The target is a DUF1330 domain-containing protein from Pleosporales, possibly just one domain of it: MPCLPIDYDALAAVSSTHDPSKPIYMLNLWKYRPSAVYASEHAALAGQPCTGREAMDRYITALRPLLPQGVGRIFRSVPIASVIAPKGEEWDLVAINRYPTLEGFREMLESREYRERALPHREAGLEECRLVMLDKME

The starting binder is a nanobody: EVQLVESGGGLVQPGGSLTLSCAASGFTVSKYMNAWYRQAPGKKRELVAGIMTSGNTYYMDSVKGRFTISRDNAKNSVYLQMNSLRAEDTAVYYCAAFKPYYVDDDYWGQGTLVTVSS

Predicted starting complex, target first:
């Protein structure tokens, strides 16, 4: 499955029902492109040719100043095997980040700075992705 | 102990040049992605330039052609050469280091002030 655009309607729906005093956890599943592919309107950001993984490294460096206060990297991993999955589904990275508030996450993701400075690197670097919002079970 | 220490900031006239240095201790700088960020008063911190472990560099649009990031592995240091400085470049500049693959903690310096004024 290709990496799809951000579903802003899904974010709005969660905002109407999520307890604003609770943190959220964002599950990231990434599959890198072999070579990064920048759309022509993002040529100024493309830099030197690079791999998909290197484009995601650029994404991280561009993302850092946009992160809200208190974001934590809870779990980071490299998948070893897909024990139960559709045939051919493989991921290169699995990570979970904790955001203290949904509002902070939404403000970042919806910002012009994110869309213009960080997001193009993510789109260039990922062949497939999932970004899933989680509530921690007690 | 892991540490990044910036130096080389100061007061400079428009059109002038400065070289910022970032000395790393407690880790090998070339095993990390390295970047310079800046924060002007009342503004959000923004990425200025980055250098990957491969040596691949990238820059924000407003500094392309004027700023050059480099790394000296023998001195375990990262540099930002800033030329053709403008008033808009006035900010506190921060050096940072990140592991590739989103794996480990970030390291940040304390910052060095660059003031560009006539």
């Amino acid at each position: 499955m290709p990496c799809l655009p951000i579903d802003y309607d899904a974010l709005a729906a969660v905002s109407s029902t999520h307890d604003p005093s609770k943190p959220i956890y964002m599950l990231n599943l990434w599959k890198y492109r072999p070579s990064a592919v920048y759309a022509s309107e993002h040529a100024a950001l493309a830099g030197q040719p690079c791999t998909g993984r290197e484009a995601m490294d650029r994404y991280i460096t561009a993302l850092r100043p946009l992160l809200p206060q208190g974001v934590g990297r809870i779990f980071r991993s490299v998948p070893i095997a897909s024990v139960i999955a559709p045939k051919g589904e493989e991921w290169d990275l699995v990570a979970i980040n904790r955001y203290p508030t949904l509002e902070g996450f939404r403000e970042m993701l919806e910002s012009r700075e994110y869309r213009e400075r960080a997001l193009p690197h993510r789109e260039a670097g990922l062949e497939e992705c999932r970004l899933v919002m989680l509530d921690k079970m007690e | 102990e892991v540490q990044l220490v910036e130096s080389g900031g100061g007061l400079v006239q428009p059109g002038g040049s400065l070289t910022l240095s970032c000395a790393a201790s407690g880790f090998t700088v070339s095993k990390y992605m390295n970047a310079w960020y800046r924060q002007a008063p009342g503004k959000k911190r923004e990425l200025v330039a980055g250098i990957m472990t491969s040596g691949n560099t990238y820059y924000m649009d407003s500094v392309k052609g004027r700023f050059t990031i480099s790394r000296d592995n023998a001195k375990n240091s990262v540099y930002l050469q800033m030329n053709s400085l403008r008033a808009e470049d006035t900010a506190v500049y921060y050096c940072a280091a990140f592991k590739p693959y989103y794996v480990d903690d970030d390291y940040w310096g304390q910052g060095t002030l660059v003031t560009v004024s006539s």

The site is an arginine-rich surface centred on the target's helical stretch from R53 to P65, with strand residues Y32, R73 and R76 alongside. The binder meets the helix with all three CDRs and with framework residues such as Y37 and L47, while CDR3 also reaches the strands. Numbering runs sequentially along each chain and follows no antibody scheme. Every structure and binding outcome here is a computed prediction, not a laboratory measurement. Each step mutates the working design, meaning the best one so far.

Step 1 is M33→E, and predicted recognition of the target is far poorer than in the starting design. M33, in CDR1, rests against target D57. The variant has no reliable pose, but placing one carboxylate beside another is a likely source of repulsion. M33 stays.

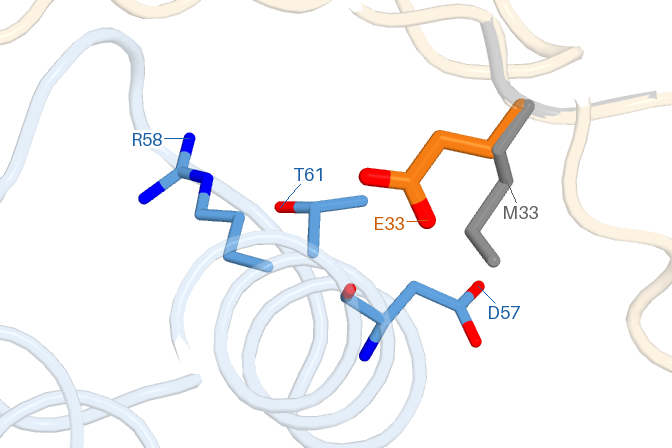
M33→E laid onto the earlier pose, with the old side chain gray, the new one orange, and target D57, R58 and T61 blue. Each close-up shows one of several predicted models, with close polar atoms joined by dashes; some don't hold up in repeat predictions, and the text doesn't count them.

Swapped into the working design in step 2, Y58→N impairs predicted binding. This CDR2 tyrosine lies against target R58 and T61 and hydrogen-bonds to T61. The variant cannot be placed with confidence; asparagine may be too short and polar to cover the same surface.

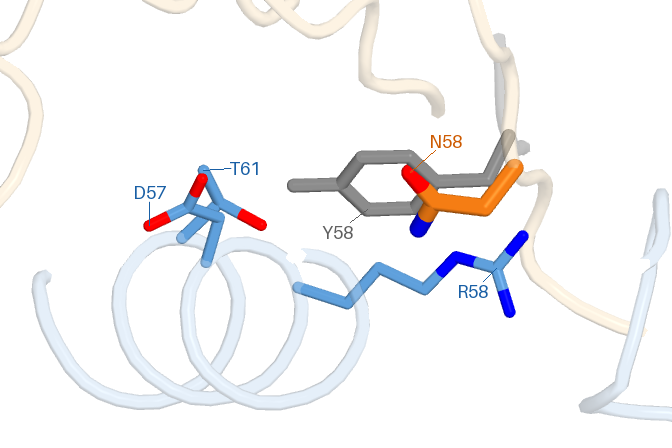
Y58→N beside target D57, R58 and T61.

Think of step 3, Y101→V + Y102→K + D104→N, as a large downgrade to predicted binding. In CDR3, Y101 contacts target Y32 and R53, Y102 leans on R73 and R76, and D104 grazes R73. No dependable pose emerges. Making the loop more positive beside arginines could be costly, though no single mutation can be blamed.

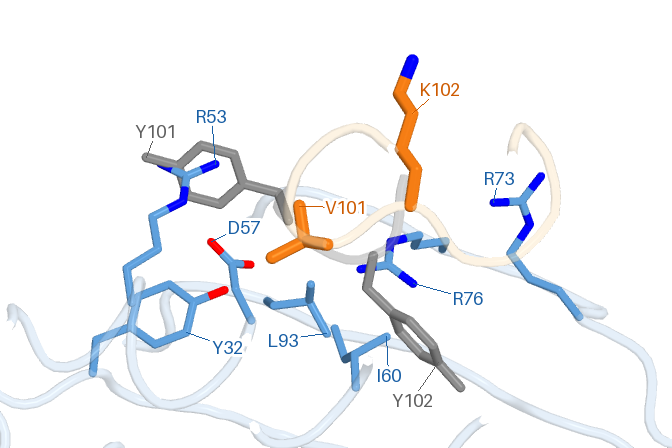
Y101→V and Y102→K among target residues including Y32, R53, R73 and R76.

In step 4's F98→Q variant, modelled recognition is far poorer than in the working design. F98, in CDR3, sits against target T61 and R64. The new arrangement is uncertain, but glutamine presumably covers the nonpolar parts of those side chains less well than a flat ring does.

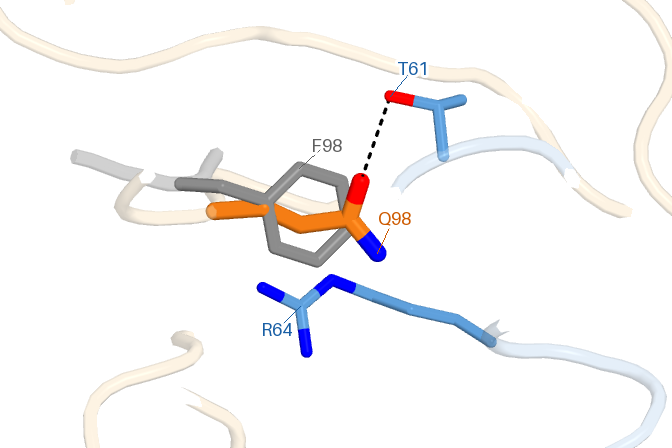
F98→Q beside target T61 and R64.

Introduced in step 5, M52→R severely impairs predicted binding. M52, in CDR2, touches target D57, so a salt bridge might seem within reach, yet no trustworthy pose results. Arginine may be too long for the space or too close to target R58.

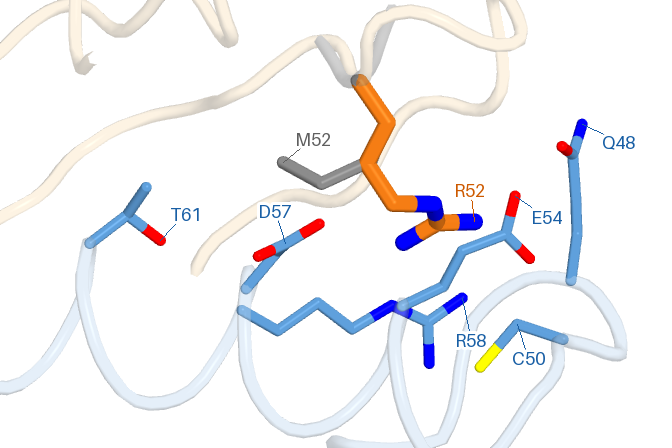
M52→R laid onto the earlier pose, near target E54, D57, R58 and T61.

Think of step 6, Y102→D, as roughly neutral for predicted binding. The ring's contacts with target R73 and R76 disappear, and the aspartate finds no stable partner. Elsewhere, binder M33 gains target T61 and binder V103 gains R73, while binder N56 loses its hydrogen bond to R58. These shifts may cancel out. The tyrosine looks dispensable, but the mutation is not carried forward.

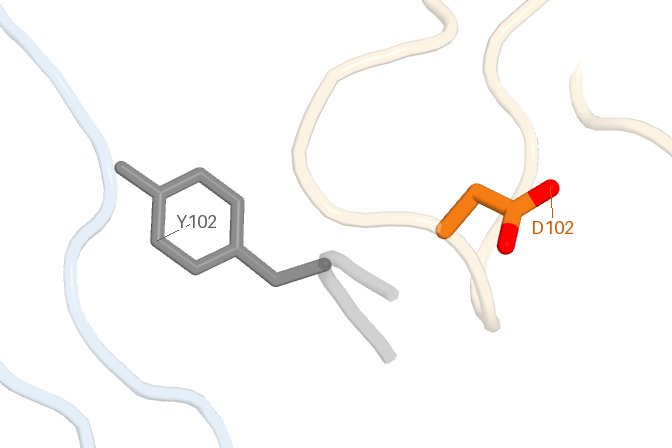
Y102→D, with the old binder laid onto the new pose and no target residue near enough to draw.

In step 7's M52→F + Y101→R + D105→E variant, computed recognition is far poorer. Beforehand, M52 meets target D57, Y101 meets Y32 and R53, and D105 only skims R76. Their replacements cannot be located reliably. An arginine facing R53 and a rigid ring against the helix are both plausible culprits.

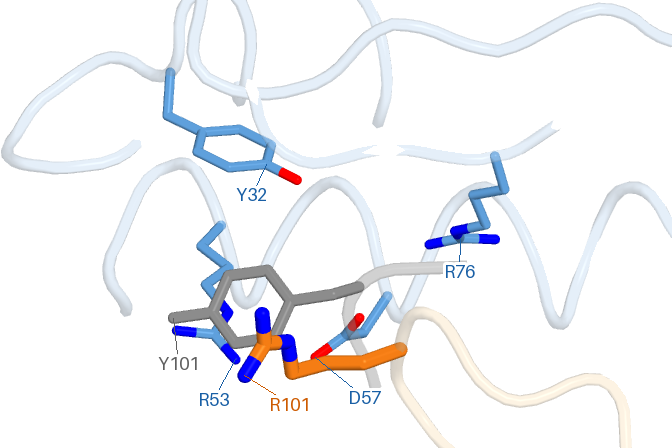
Y101→R beside target Y32, R53, D57 and R76.

Swapped in together at step 8, M33→N + T57→N + F98→Y impair predicted binding. T57, in CDR2, hardly reaches target Q48, whereas M33 and F98 lie against the helix. The pose is unresolved, so it is only an inference that added polarity at positions 33 and 98 does the harm.

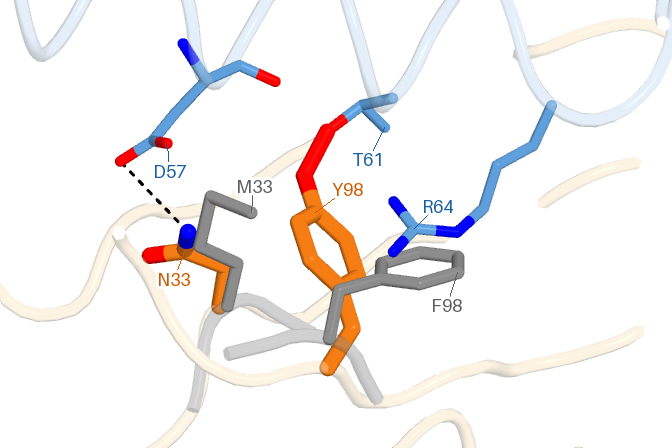
F98→Y and M33→N beside target D57, T61 and R64.

Think of step 9, V103→I, as about neutral for modelled binding. This CDR3 valine has no lasting contact, while isoleucine reaches target I60 and L67 and makes a backbone hydrogen bond to R64. The contacts do not explain why no benefit follows. V103 stays.

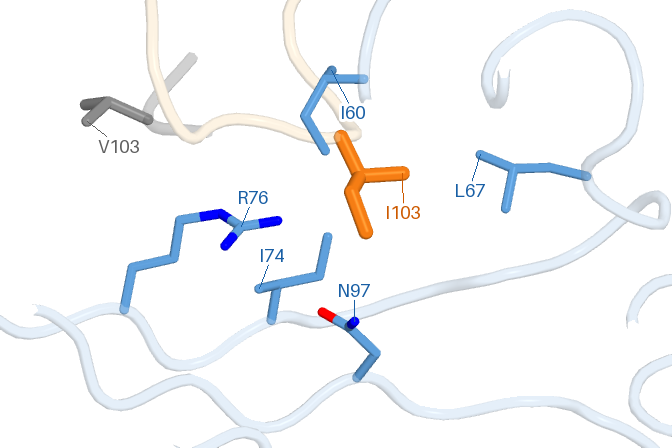
V103→I near target I60, L67 and R76, with the old binder laid onto the new pose.

In step 10's S54→Y + N56→H + D104→E variant, predicted recognition is poorer. In CDR2, S54 hydrogen-bonds to target E54, and N56 to R58 and the backbone of P49; D104 is peripheral. The variant's placement is doubtful, but bulkier rings could disrupt these short polar links.

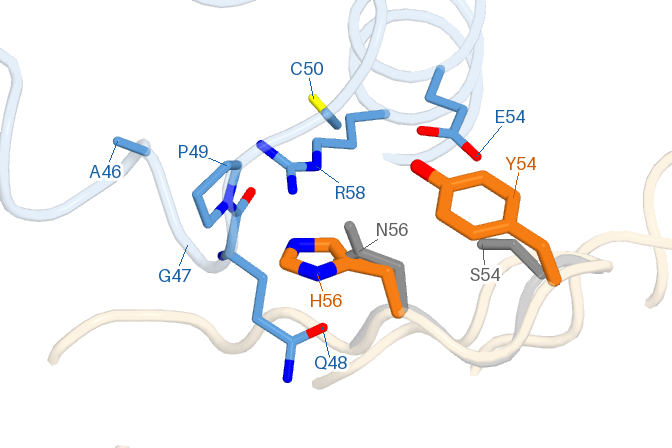
N56→H and S54→Y laid onto the earlier pose, near target P49, E54 and R58.

Added to the working design in step 11, N56→D + F98→Y + V103→D weaken expected binding. No clear pose is found. Aspartate lacks the amide donor that binder N56 probably offers target P49, tyrosine adds a hydroxyl near T61 and R64, and the previously unengaged position 103 gains a charge. Their effects cannot be separated.

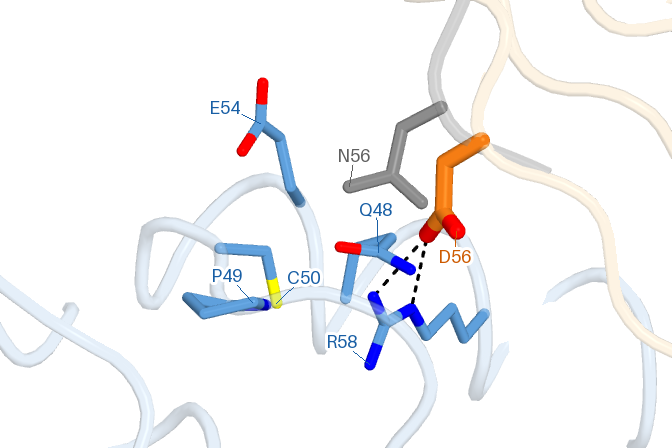
N56→D beside target Q48, P49, E54 and R58.

Think of step 12, S54→Y alone, as a downgrade to predicted binding. This isolates one part of step 10. Serine's hydroxyl bonds to target E54, and although the new geometry is uncertain, tyrosine probably holds its hydroxyl too far out to do the same. The working design is still the starting sequence.

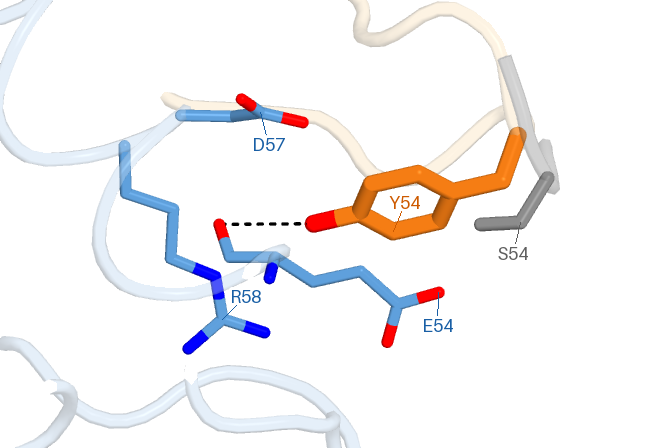
S54→Y beside target E54, D57 and R58.

In step 13's Y101→Q variant, predicted recognition is greatly improved over the working design. Tyrosine lies against target Y32 and R53 and hydrogen-bonds to R53. Glutamine still rests on R53, but now hydrogen-bonds to Y32 and adds backbone hydrogen bonds to D57 and R76. A slimmer, flexible side chain may let the loop settle closer to these polar groups.

The effects spread: binder M33 gains target T61, binder T57 forms a backbone hydrogen bond to Q48, and binder V103 meets I60, although binder Y37 loses R64. Q101 is carried forward.

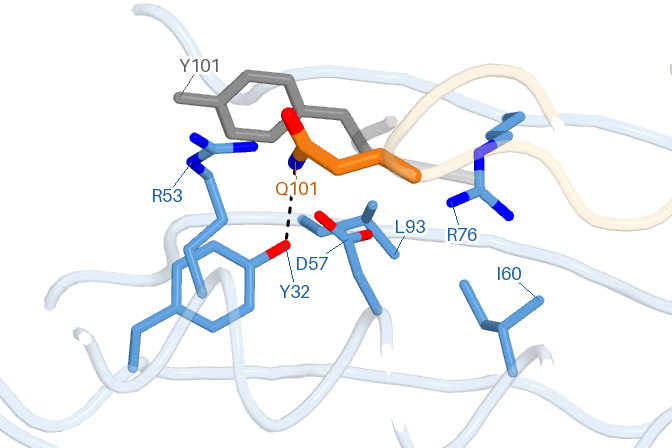
Y101→Q among target residues including Y32, R53, D57 and R76.

Swapped into this working design at step 14, M52→D + K99→N + V103→E sharply impair computed binding. Going in, M52 rests on target E54, V103 touches I60, and K99 has no consistent partner. The variant lacks a credible pose. Aspartate near the acidic E54 and D57 is a reasonable suspect, though it is not tested alone. None of these mutations is kept.

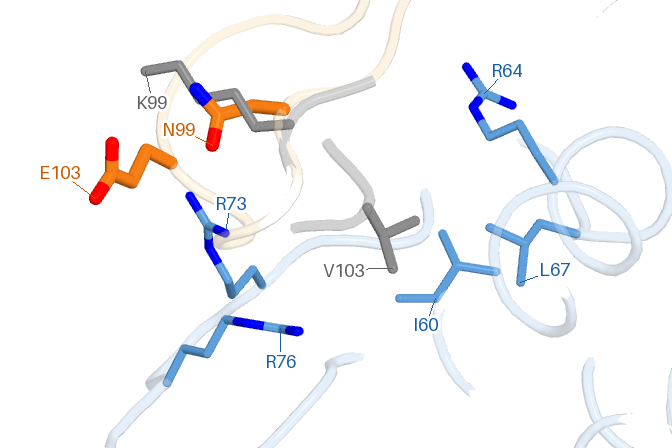
V103→E and K99→N laid onto the earlier pose, near target I60, R64, R73 and R76.

Think of step 15, M33→L, as an upgrade to predicted binding. Leucine touches the same target residues as methionine, D57 and T61. Binder Y102 trades target R76 for I60, binder V103 leaves I60, and binder K64 loses a hydrogen bond to the backbone of target A46. These changes do not readily explain the gain; perhaps the less flexible leucine fills the same space at a lower cost in ordering. L33 joins the working design.

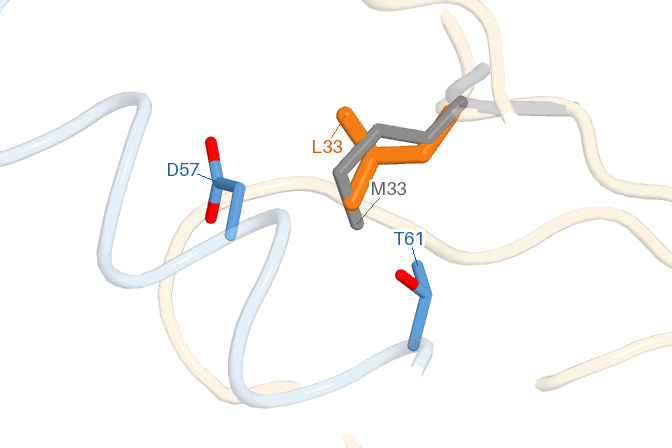
M33→L beside target D57 and T61.

In step 16's Y58→M + Y102→D + V103→E variant, modelled recognition is improved. M58 gives up tyrosine's hydrogen bond to target T61 but lies across R58, T61 and H121, suggesting, with step 2, that coverage matters more there. D102 keeps the contact with target I60, moves its backbone hydrogen bond from R76 to R73, and forms salt bridges with R64 and R73. E103 only brushes R73 and R76. Elsewhere, binder Y37 regains target R64, binder N56 engages E54, and binder F98 loses T61.

Negative charge plausibly suits this arginine cluster, but Y102→D alone is neutral in step 6, on a different background, so the credit belongs to the set. All three mutations are kept.

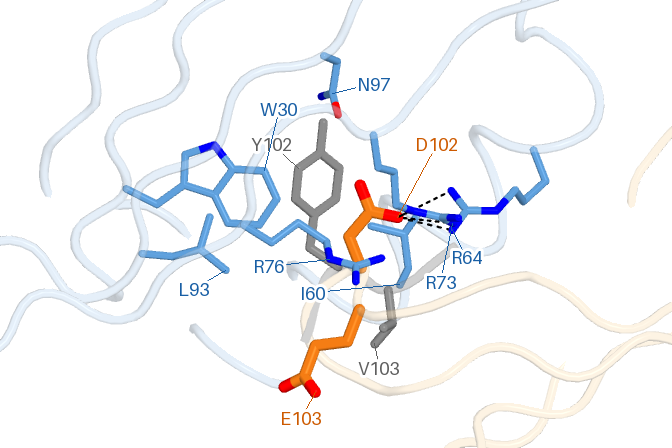
Y102→D and V103→E among target residues including I60, R64, R73 and R76.

Swapped in at step 17, M52→T + T57→H + F98→D impair predicted binding. M52 spans target E54, D57, R58 and T61, while threonine scarcely reaches the helix. H57 loses threonine's hydrogen bonds to target Q48, and binder N56 loses its bond to P49. D98 does form salt bridges with target R64 and R73, and binder P100, E103 and W108 gain contacts, but these apparently fail to offset the loosened CDR2 and the lost ring. The variant is set aside.

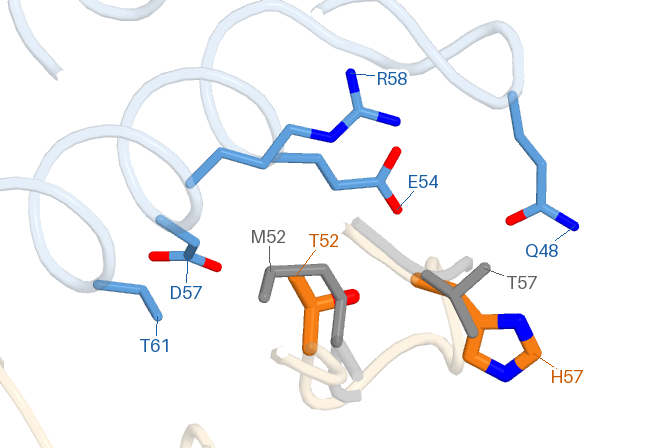
M52→T and T57→H beside target Q48, E54, D57, R58 and T61.

The best design overall comes from step 16 and carries M33→L + Y58→M + Y101→Q + Y102→D + V103→E. Its interface is modelled with confidence, and it is predicted to bind far better than the start: EVQLVESGGGLVQPGGSLTLSCAASGFTVSKYLNAWYRQAPGKKRELVAGIMTSGNTMYMDSVKGRFTISRDNAKNSVYLQMNSLRAEDTAVYYCAAFKPQDEDDDYWGQGTLVTVSS

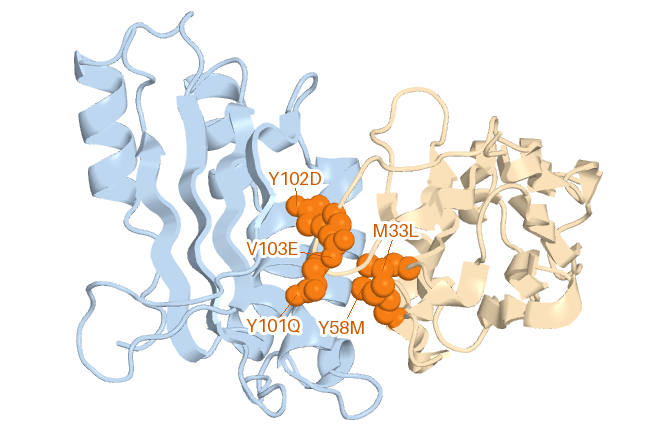
The final complex, with the target pale blue, the binder pale orange, and side chains that differ from the start as orange spheres.

Against the target's helix, the predictions favor nonpolar binder side chains: leucine at 33, methionine at 52, phenylalanine at 98, and a residue with good reach, such as methionine, at 58. Framework Y37 and L47 extend this surface and binder E46 pairs with target R117, though none of these is varied. In CDR2, the favored design keeps small polar S54, N56 and T57 for hydrogen bonds to target E54, P49 and Q48.

In CDR3, the clearest predicted gain is glutamine at 101, beside target Y32, R53 and D57. Acidic residues at 102 and 106 complement target R64 and R73, with any benefit at 102 apparently depending on context. The predictions argue against charge at 33 or 52, a short polar residue at 58, a bulky ring at 54, polar replacements for F98 and, more tentatively, added positive charge in CDR3.